# Mutations in a nanobody designed against acyl-coenzyme A thioesterase PaaI

The target is acyl-coenzyme A thioesterase PaaI from Pelotomaculum.

Target sequence: MPDMEKIKEKISTDPFASMLGVRFDELGEGYVKLSMQVRDDMLNFNGSMHGGVIFSFADIAFSAASNSHGTVAVALHADITYLKAVPPGSTLIATGVEKNRTRRTGLYSINIDDADGNHIAVFQGVVYRMDQPLF

Starting nanobody (VHH), numbered sequentially along the chain: EVQLVESGGGLVQAGGSLRLSCAASGFTVPPDLPTWYRQAPGKEREWVAAIDDDGRSFYADSVKGRFTISRDNSKNTVYLQMNSLKPEDTAVYYCNVRVLEGIIRSRYYWGQGTQVTVSS

A model of the two together, with the target as the first chain:
């Protein structure tokens, strides 16, 4: 059985997550909770958080949850629905749960909320599972 | 008014079992992701288990295989069945629920906690 401590260590050293300042608050098999501070360099020209950064944050949660079993999983499909604009200074929280898993596929749902209780975005993703250990 | 009431804690010998309940009232829809947390004296609160609206359950590594989270939507109650209890499971156990309030808002509610003490 894969060692969850080693899995968590590998997943949390993601260079892109580090660049965005993502914190890996909770991790279990098929479950993740992340947080991130909104910075000024993440804003679009209208002063709201760039949708691409929100997608990236959700995608990091999706990657963490889908690889939490210790098997390499790569994205096949992802979609996001944006519900509310995010002003500067907000804290975002991503909560990801596994909805279904087969030998070859996994389905994940990621909710993005802010600290004030606003629903920011909902994300769904499908992975292909490669029969290859993460390490 | 929304309320969460935990119950079922107590003193138990190592190897024993307890079943915690978190009864929810005042909600107009079932909570989205009921979650159990625990906090031992002098330690940070730690995540234990979660259950989604489809009944899929998720566990922290330290409790996987020993604890089972479940829910009964007809009673608006979430359960934590704790088997093979160890002294290190001693903590105050809290339930936390997320409630969707319309399409763009959510709120998190916490119970007051229930003490679990596992003696060797």
């Amino acid at each position: 059985m894969p060692d969850m401590e080693k899995i968590k260590e590998k997943i949390s050293t993601d260079p892109f997550a580090s660049m965005l300042g993502v914190r890996f608050d909770e991790l279990g098999e098929g479950y993740v909770k992340l947080s991130m501070q909104v910075r000024d360099d993440m804003l679009n020209f209208n002063g709201s958080m760039h949708g691409g950064v929100i997608f990236s944050f959700a995608d990091i949660a999706f990657s963490a949850a889908s690889n939490s079993h210790g098997t390499v999983a790569v994205a096949l499909h992802a979609d996001i629905t944006y519900l509310k604009a995010v002003p500067p200074g907000s804290t975002l929280i991503a909560t990801g749960v596994e909805k279904n898993r087969t030998r070859r596929t996994g389905l994940y749902s990621i909710n993005i909320d802010d600290a004030d209780g606003n629903h920011i975005a909902v994300f769904q993703g499908v992975v292909y599972r490669m029969d290859q250990p993460l390490f | 008014e929304v309320q969460l009431v935990e119950s079922g804690g107590g003193l138990v010998q190592a190897g024993g079992s307890l079943r915690l309940s978190c009864a929810a009232s005042g909600f107009t829809v079932p909570p989205d992701l009921p979650t159990w947390y625990r906090q031992a004296p002098g330690k940070e609160r730690e995540w234990v288990a979660a259950i989604d609206d489809d009944g899929r359950s998720f566990y922290a590594d330290s409790v996987k295989g020993r604890f089972t989270i479940s829910r009964d939507n007809s009673k608006n109650t979430v359960y934590l069945q704790m088997n093979s209890l160890k002294p290190e499971d001693t903590a105050v156990y809290y339930c936390n629920v997320r409630v969707l309030e319309g399409i763009i808002r959510s709120r998190y509610y916490w119970g007051q906690g229930t003490q679990v003490t596992v003696s060797s």

All structures and effects on binding described here are computational predictions, and none is a measurement.

1. The first design combines F58Y in CDR2 with S106T in CDR3, and is expected to be a much weaker binder than the starting nanobody. In the starting complex, binder Phe58 lies against target Gly30, Tyr31, Val97 and Glu98, while binder Ser106 forms a main-chain hydrogen bond with target Gly117. The mutations add a hydroxyl to the ring and a methyl to the serine. The variant cannot be placed reliably on the target, so its contacts are unknown and neither addition can be singled out. The starting nanobody remains the incumbent, the design on which the next mutations are made.

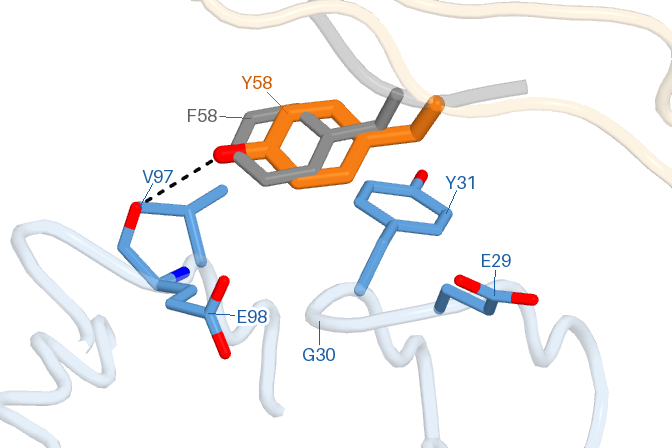
F58Y near target Gly30, Tyr31, Val97 and Glu98, with the old side chain in gray, the new one in orange and target residues in blue. The close-ups each come from a single predicted structure, whose polar contacts are dashed; the text follows the consensus of the predictions, so the two can differ.

2. With L100Q and I103L, both in CDR3, computed binding goes up sharply. Binder Gln100 rests against target His119, as the leucine did. Binder Ile103 only grazes target Leu83 and His119, whereas Leu103 makes a hydrogen bond to His119 through its backbone. Leucine branches farther from the main chain than isoleucine, which may let the loop settle into this bond, although the two mutations are not tested apart. The gain comes despite the loss of a hydrogen bond from binder Arg105 to target Asn118. This design becomes the incumbent.

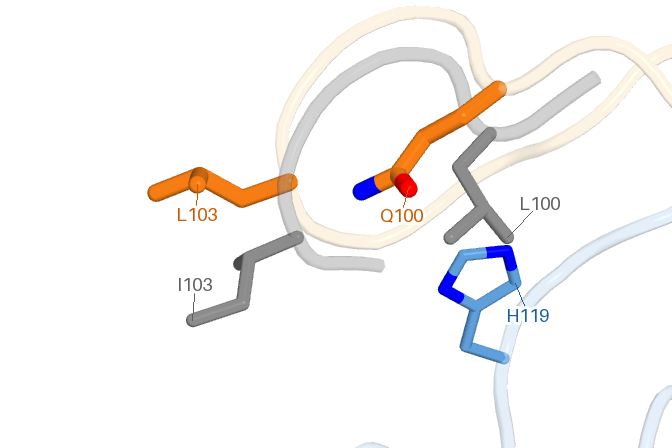
I103L and L100Q beside target His119.

3. Adding G102S and S106V in CDR3 gives a design that comes out ahead in the prediction. Binder position 102 has no persistent target contact as either glycine or serine. Val106 keeps the main-chain bond to target Gly117 and trades the serine's hydrogen bond to target His119 for close packing against Asp113, Gly117 and His119. Valine favors an extended backbone and offers more nonpolar surface, which plausibly suits this spot, but Ser102 could also contribute by restraining the loop. Elsewhere, binder Gln100 gains a hydrogen bond to target His119, binder Leu103 settles against target Leu83, and binder Arg56 bonds to the backbone of target Glu98. Both mutations are carried forward.

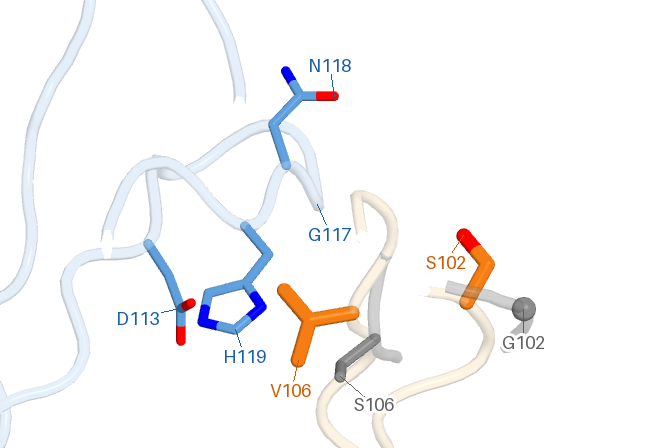
S106V and G102S, shown with target Asp113, Gly117, Asn118 and His119.

4. Computed binding goes down with the CDR3 pair I104V and Y108F. Binder Ile104 touches target Leu83 and Lys84; the shorter valine keeps Leu83 and the main-chain bond to target His119 but no longer reaches Lys84. Binder Tyr108 donates a hydrogen bond to target Asp113, and phenylalanine, lacking the hydroxyl, only brushes that carboxylate. Either loss could account for the decline, and the incumbent is retained.

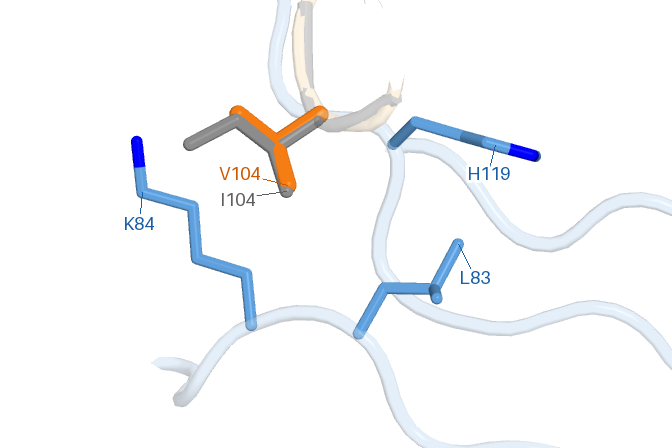
I104V beside target Leu83, Lys84 and His119.

5. The design carrying D53Y and F58T in CDR2 falls far behind the incumbent in the prediction. Binder Asp53 forms a salt bridge with target Lys99, which neutral tyrosine cannot reproduce. Threonine at binder position 58 is too small to cover the surface that the phenyl ring occupies around target Tyr31 and Val97. No dependable binding geometry emerges, so these explanations rest on the incumbent's contacts alone. Both mutations are dropped.

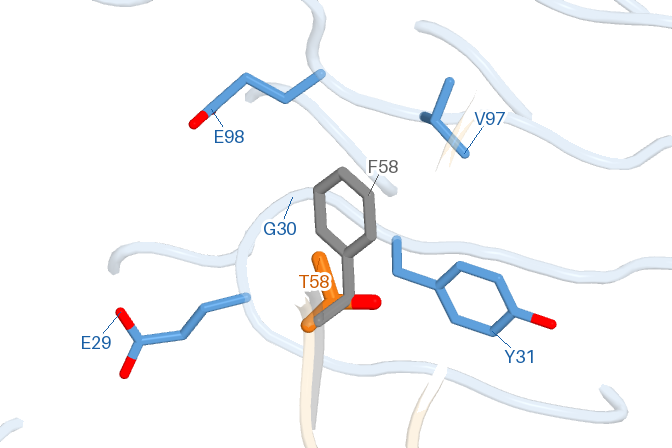
F58T overlaid on the incumbent's pose, near target Gly30, Tyr31, Val97 and Glu98.

6. D54V and F58D, also in CDR2, yield what is expected to be a much weaker binder. Binder Asp54 is another salt-bridge partner of target Lys99, and valine removes its charge. Aspartate at binder position 58 replaces the ring with a carboxylate close to target Glu29 and Glu98. The variant's position on the target is uncertain, and with both changes present the cost cannot be apportioned. The incumbent stands.

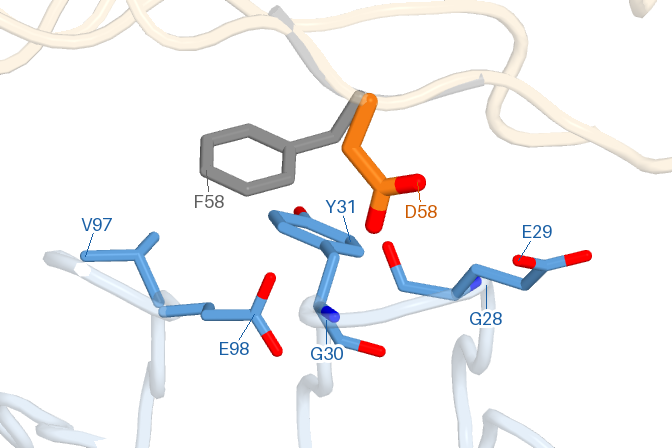
F58D overlaid on the incumbent's pose, with target Gly28 to Tyr31, Val97 and Glu98.

7. When F58L is paired with Y108H, computed binding goes down steeply. Leucine keeps binder position 58 hydrophobic but lacks the flat face that phenylalanine presents to target Gly30 and Tyr31. Histidine at binder position 108 can donate a hydrogen bond, yet it is shorter than tyrosine and may not reach target Asp113. The prediction finds no trustworthy arrangement in which to check either idea, and neither mutation is kept.

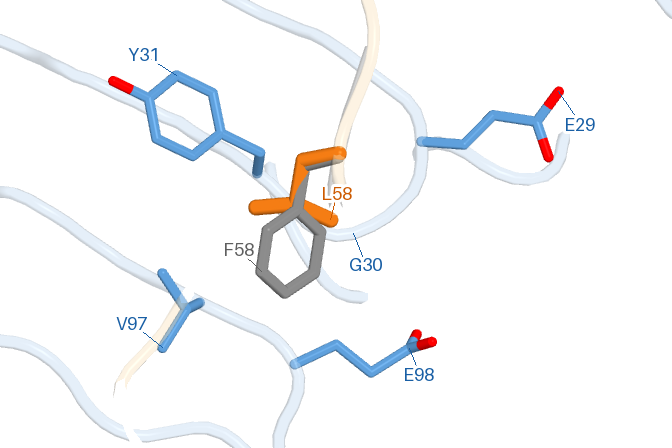
F58L overlaid on the incumbent's pose, near target Gly30, Tyr31, Val97 and Glu98.

8. F58D on its own comes out far behind in the prediction. The complex is again poorly defined, and here the loss belongs to a single mutation, which would be enough to explain design 6. The likely reason is that aspartate gives up the ring's contact with target Gly30, Tyr31, Val97 and Glu98 while bringing a negative charge to a nonpolar patch with acidic neighbors. Binder Phe58 stays.

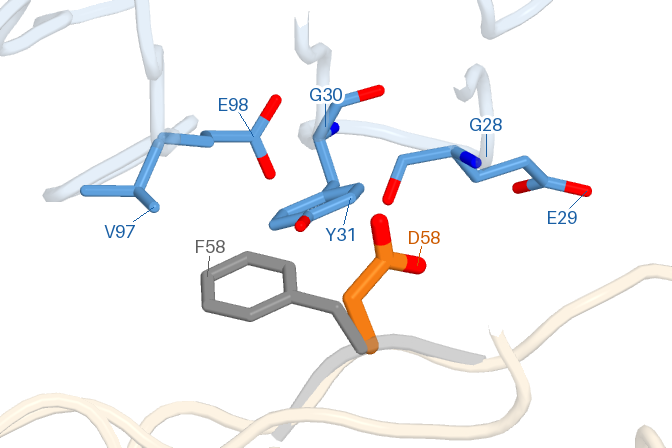
The single mutation F58D overlaid on the incumbent's pose, with target Gly28 to Tyr31, Val97 and Glu98.

9. The CDR3 mutations L103T and R105N are expected to make a much weaker binder. Binder Thr103 still touches target Leu83 but loses the backbone hydrogen bond to target His119. In the incumbent, binder Arg105 lies along target Gly117 and hydrogen-bonds to Asn118 and the backbone of Asp116 and Gly117, although its charge sits close to the like charge of target Lys84. The shorter Asn105 merely skims this region. A new contact between binder Arg98 and target Asn111 evidently does not compensate. Position 103 is once more branched next to the backbone, as in the starting nanobody, which may disfavor the His119 bond, but neither mutation is isolated. The incumbent is unchanged.

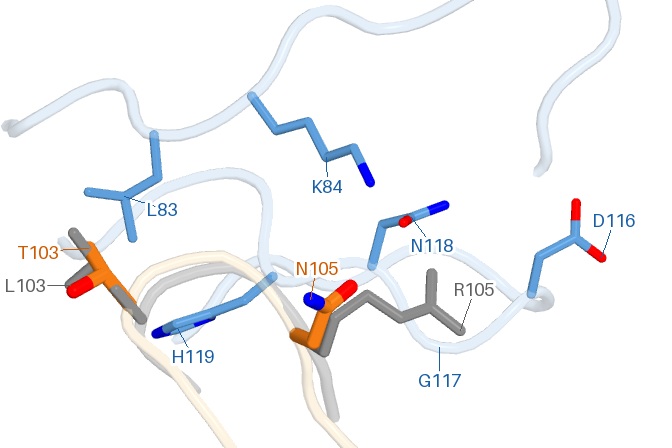
R105N and L103T, shown with target Leu83, Lys84 and Asp116 to His119.

10. With F58A in CDR2 and R98Y in CDR3, computed binding drops a long way. Alanine strips away the ring that covers target Tyr31 and Val97. Binder Arg98 makes a salt bridge with target Asp113 and a hydrogen bond to target His119, and tyrosine cannot supply the positive charge. Contacts from both loops are therefore at stake, and the variant takes up no well-defined position. It is set aside.

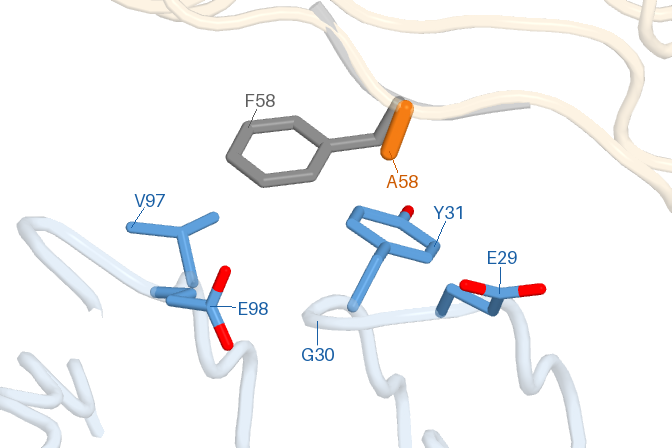
F58A overlaid on the incumbent's pose, near target Gly30, Tyr31, Val97 and Glu98.

11. R105T alone leaves computed binding about level. Binder Thr105 has only glancing contact with target Gly117 and His119, so the arginine's hydrogen bonds to the target's Asp116 to Asn118 segment disappear. So does its unfavorable proximity to target Lys84, and binder Arg98 gains contact with target Asn111. These effects may cancel, or the arginine's bonds may be worth little. The result suggests that their loss alone does not explain design 9. The incumbent keeps Arg105.

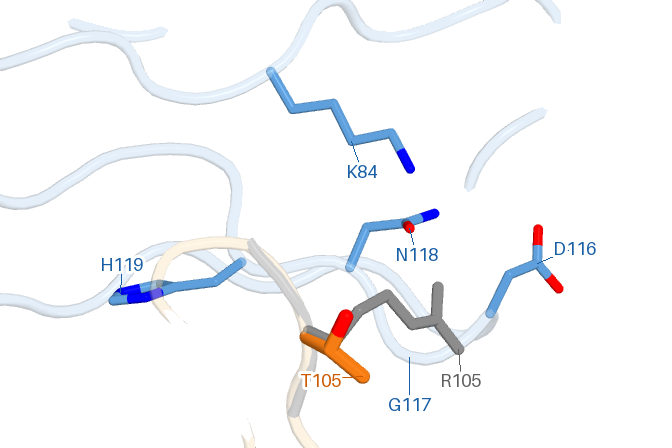
R105T beside target Lys84 and Asp116 to His119.

12. The S57A design comes out roughly even with the incumbent in the prediction. Although binder position 57 lies in CDR2 between the contact residues Arg56 and Phe58, neither serine nor alanine engages the target consistently. The hydroxyl appears dispensable, and with nothing gained the mutation is not adopted.

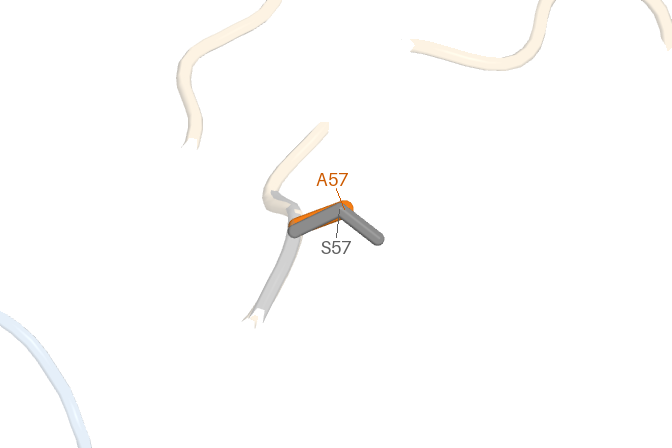
S57A, with no target residue close enough to be drawn.

13. Combining D52M in CDR2 with V106G in CDR3 sends computed binding far down. Methionine cannot replace the salt bridge from binder Asp52 to target Lys99. Glycine removes the side chain that binder Val106 sets against target Asp113, Gly117 and His119, and its flexibility could loosen the main-chain bond to Gly117. The docking is too uncertain to show which matters more, and the incumbent is kept.

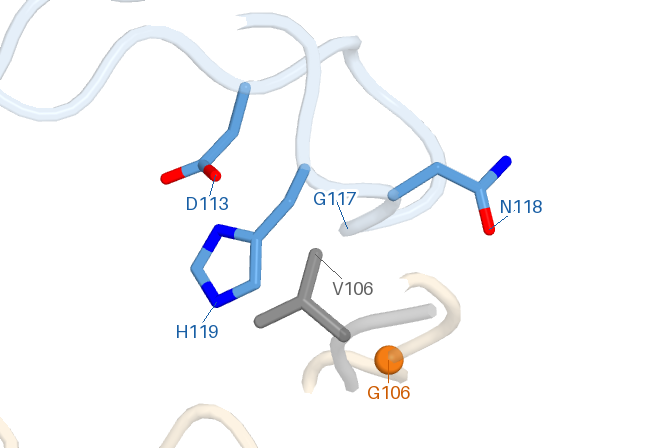
V106G beside target Asp113, Gly117, Asn118 and His119.

14. A design with Y59F in CDR2 and R105P in CDR3 is expected to bind much more weakly. Binder Tyr59 makes only marginal contact with target Gly28 and Glu29, so its hydroxyl has no obvious role at the interface. Proline removes the arginine's hydrogen bonds and constrains the backbone between binder Ile104 and Val106, which pair with the main chain of target His119 and Gly117, respectively. Distortion of this pairing is a plausible cause, but proline is not tested alone and no credible complex is obtained. Both mutations are discarded.

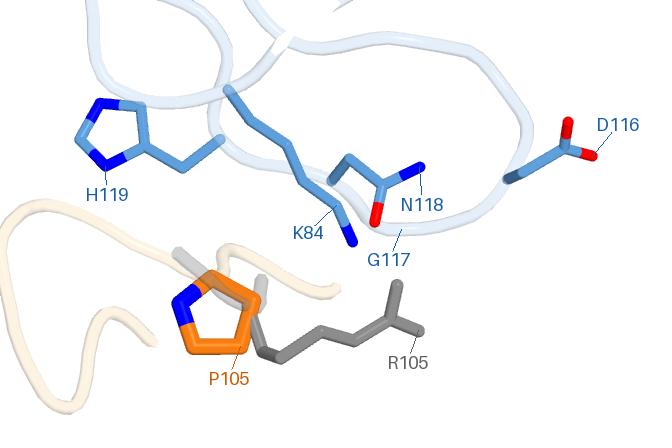
R105P overlaid on the incumbent's pose, with target Lys84 and Asp116 to His119.

15. Y59W together with R105D finishes far behind in the prediction. Binder Trp59 makes only slight contact with target Gly28. Binder Asp105 turns the like-charge encounter with target Lys84 into a salt bridge, but gives up the arginine's hydrogen bonds. In CDR2, binder Ala50 loses contact with target Tyr31, and binder Arg56 loses its bond to the backbone of target Glu98, possibly because the bulky tryptophan shifts the loop. Whatever the cause, the new salt bridge is not enough, and the incumbent stays.

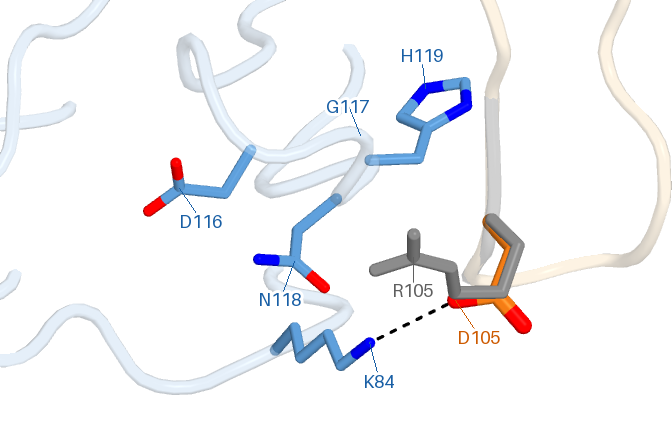
R105D beside target Lys84 and Asp116 to His119.

16. For R105N with Y108D, computed binding is much lower. Asparagine at binder position 105 lacks the arginine's reach, as in design 9. Aspartate at binder position 108 replaces a hydrogen-bond donor to target Asp113 with a charge that would tend to repel it. The variant has no reliably predicted placement, so these remain inferences about a pair of mutations. Neither is carried forward.

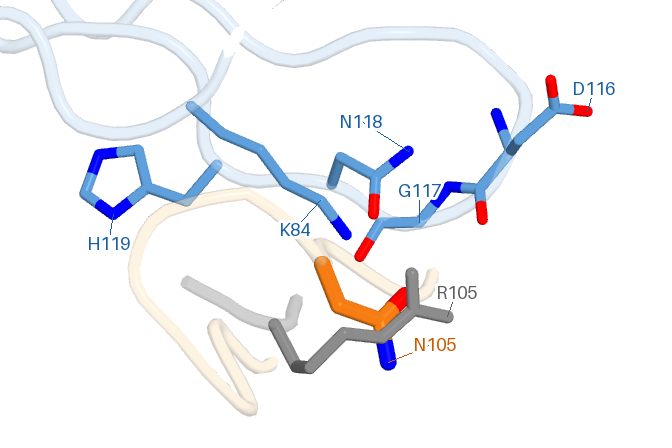
R105N overlaid on the incumbent's pose, with target Lys84 and Asp116 to His119.

17. F58Y combined with R105T is expected to be a far weaker binder. Binder Tyr58 still lies against target Gly30, Tyr31 and Val97, and it forms a hydrogen bond to the backbone of target Glu98. Binder Thr105 again only grazes target Gly117 and His119. Because R105T alone is about neutral, the comparison points to F58Y, in keeping with design 1. The contacts do not explain the loss, though the hydroxyl may be costly to accommodate or to strip of water. The incumbent is retained.

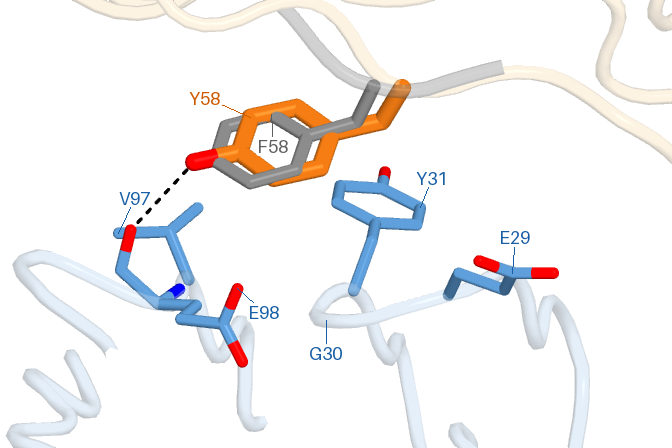
F58Y beside target Glu29, Gly30, Tyr31, Val97 and Glu98.

18. The single CDR3 mutation I104T comes out ahead in the prediction. Like isoleucine, binder Thr104 touches target Leu83 and Lys84 and makes the main-chain bond to target His119, so its contacts do not account for the gain. Threonine keeps the branched shape that favors an extended backbone, and its hydroxyl may suit the surroundings of a charged lysine. The similarly sized but nonpolar valine of design 4 loses the Lys84 contact, although that design also changes binder Tyr108. The mutation is adopted.

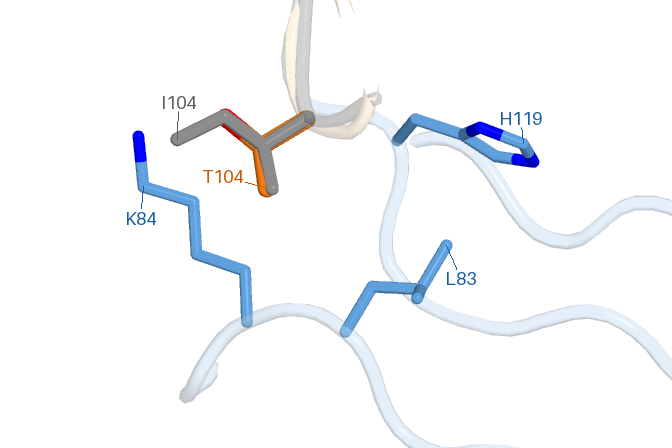
I104T beside target Leu83, Lys84 and His119.

Design 18 is the best overall. It carries L100Q, G102S, I103L, I104T and S106V, all in CDR3, has a confidently predicted interface, and is expected to be a much stronger binder than the starting nanobody.

Final sequence: EVQLVESGGGLVQAGGSLRLSCAASGFTVPPDLPTWYRQAPGKEREWVAAIDDDGRSFYADSVKGRFTISRDNSKNTVYLQMNSLKPEDTAVYYCNVRVQESLTRVRYYWGQGTQVTVSS

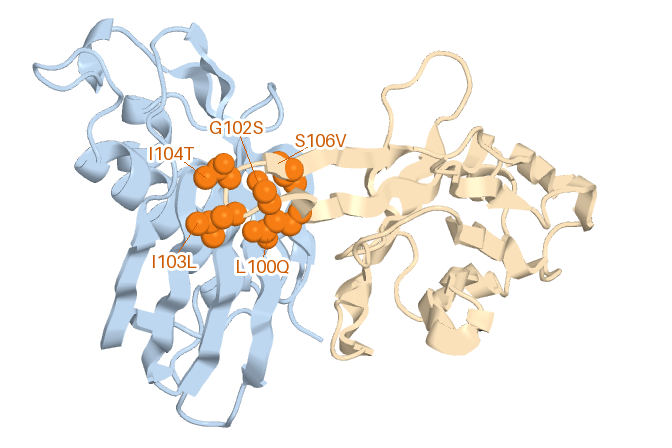
The whole final complex, with the target in pale blue, the binder in pale orange and side chains that differ from the start as orange spheres.

The predictions favor a binder that presents phenylalanine at position 58 to the target patch formed by Gly30, Tyr31 and Val97. Every design that replaces it fares much worse, even with tyrosine, although only aspartate is tested alone. Nearby, target Lys99 is met by acidic side chains, binder Asp52 and Asp54 in the final complex; the CDR2 aspartates are only ever replaced in combination with other mutations. The remaining support on this side is never varied. Binder Leu33 touches target Val97, and in the framework Tyr37 and Trp47 meet target Glu26, while Asp61 and Lys64 form salt bridges with target Lys8 and Glu29, respectively.

In CDR3, the predictions favor main-chain hydrogen bonding to target Gly117 and His119, with leucine at binder position 103, threonine at 104 and valine at 106, and with Gln100 also bonding to His119. Target Asp113 is best served, among the designs tried, by the positive charge of binder Arg98 and the hydroxyl of Tyr108. Binder position 57 tolerates alanine and position 105 tolerates threonine, whereas asparagine, aspartate and proline at 105 appear only in paired mutations that fare poorly. The changes to avoid, on this computed evidence, are replacing binder Phe58, removing the partners of target Lys99 or Asp113, and putting proline or glycine into the stretch of CDR3 that pairs with the target's backbone.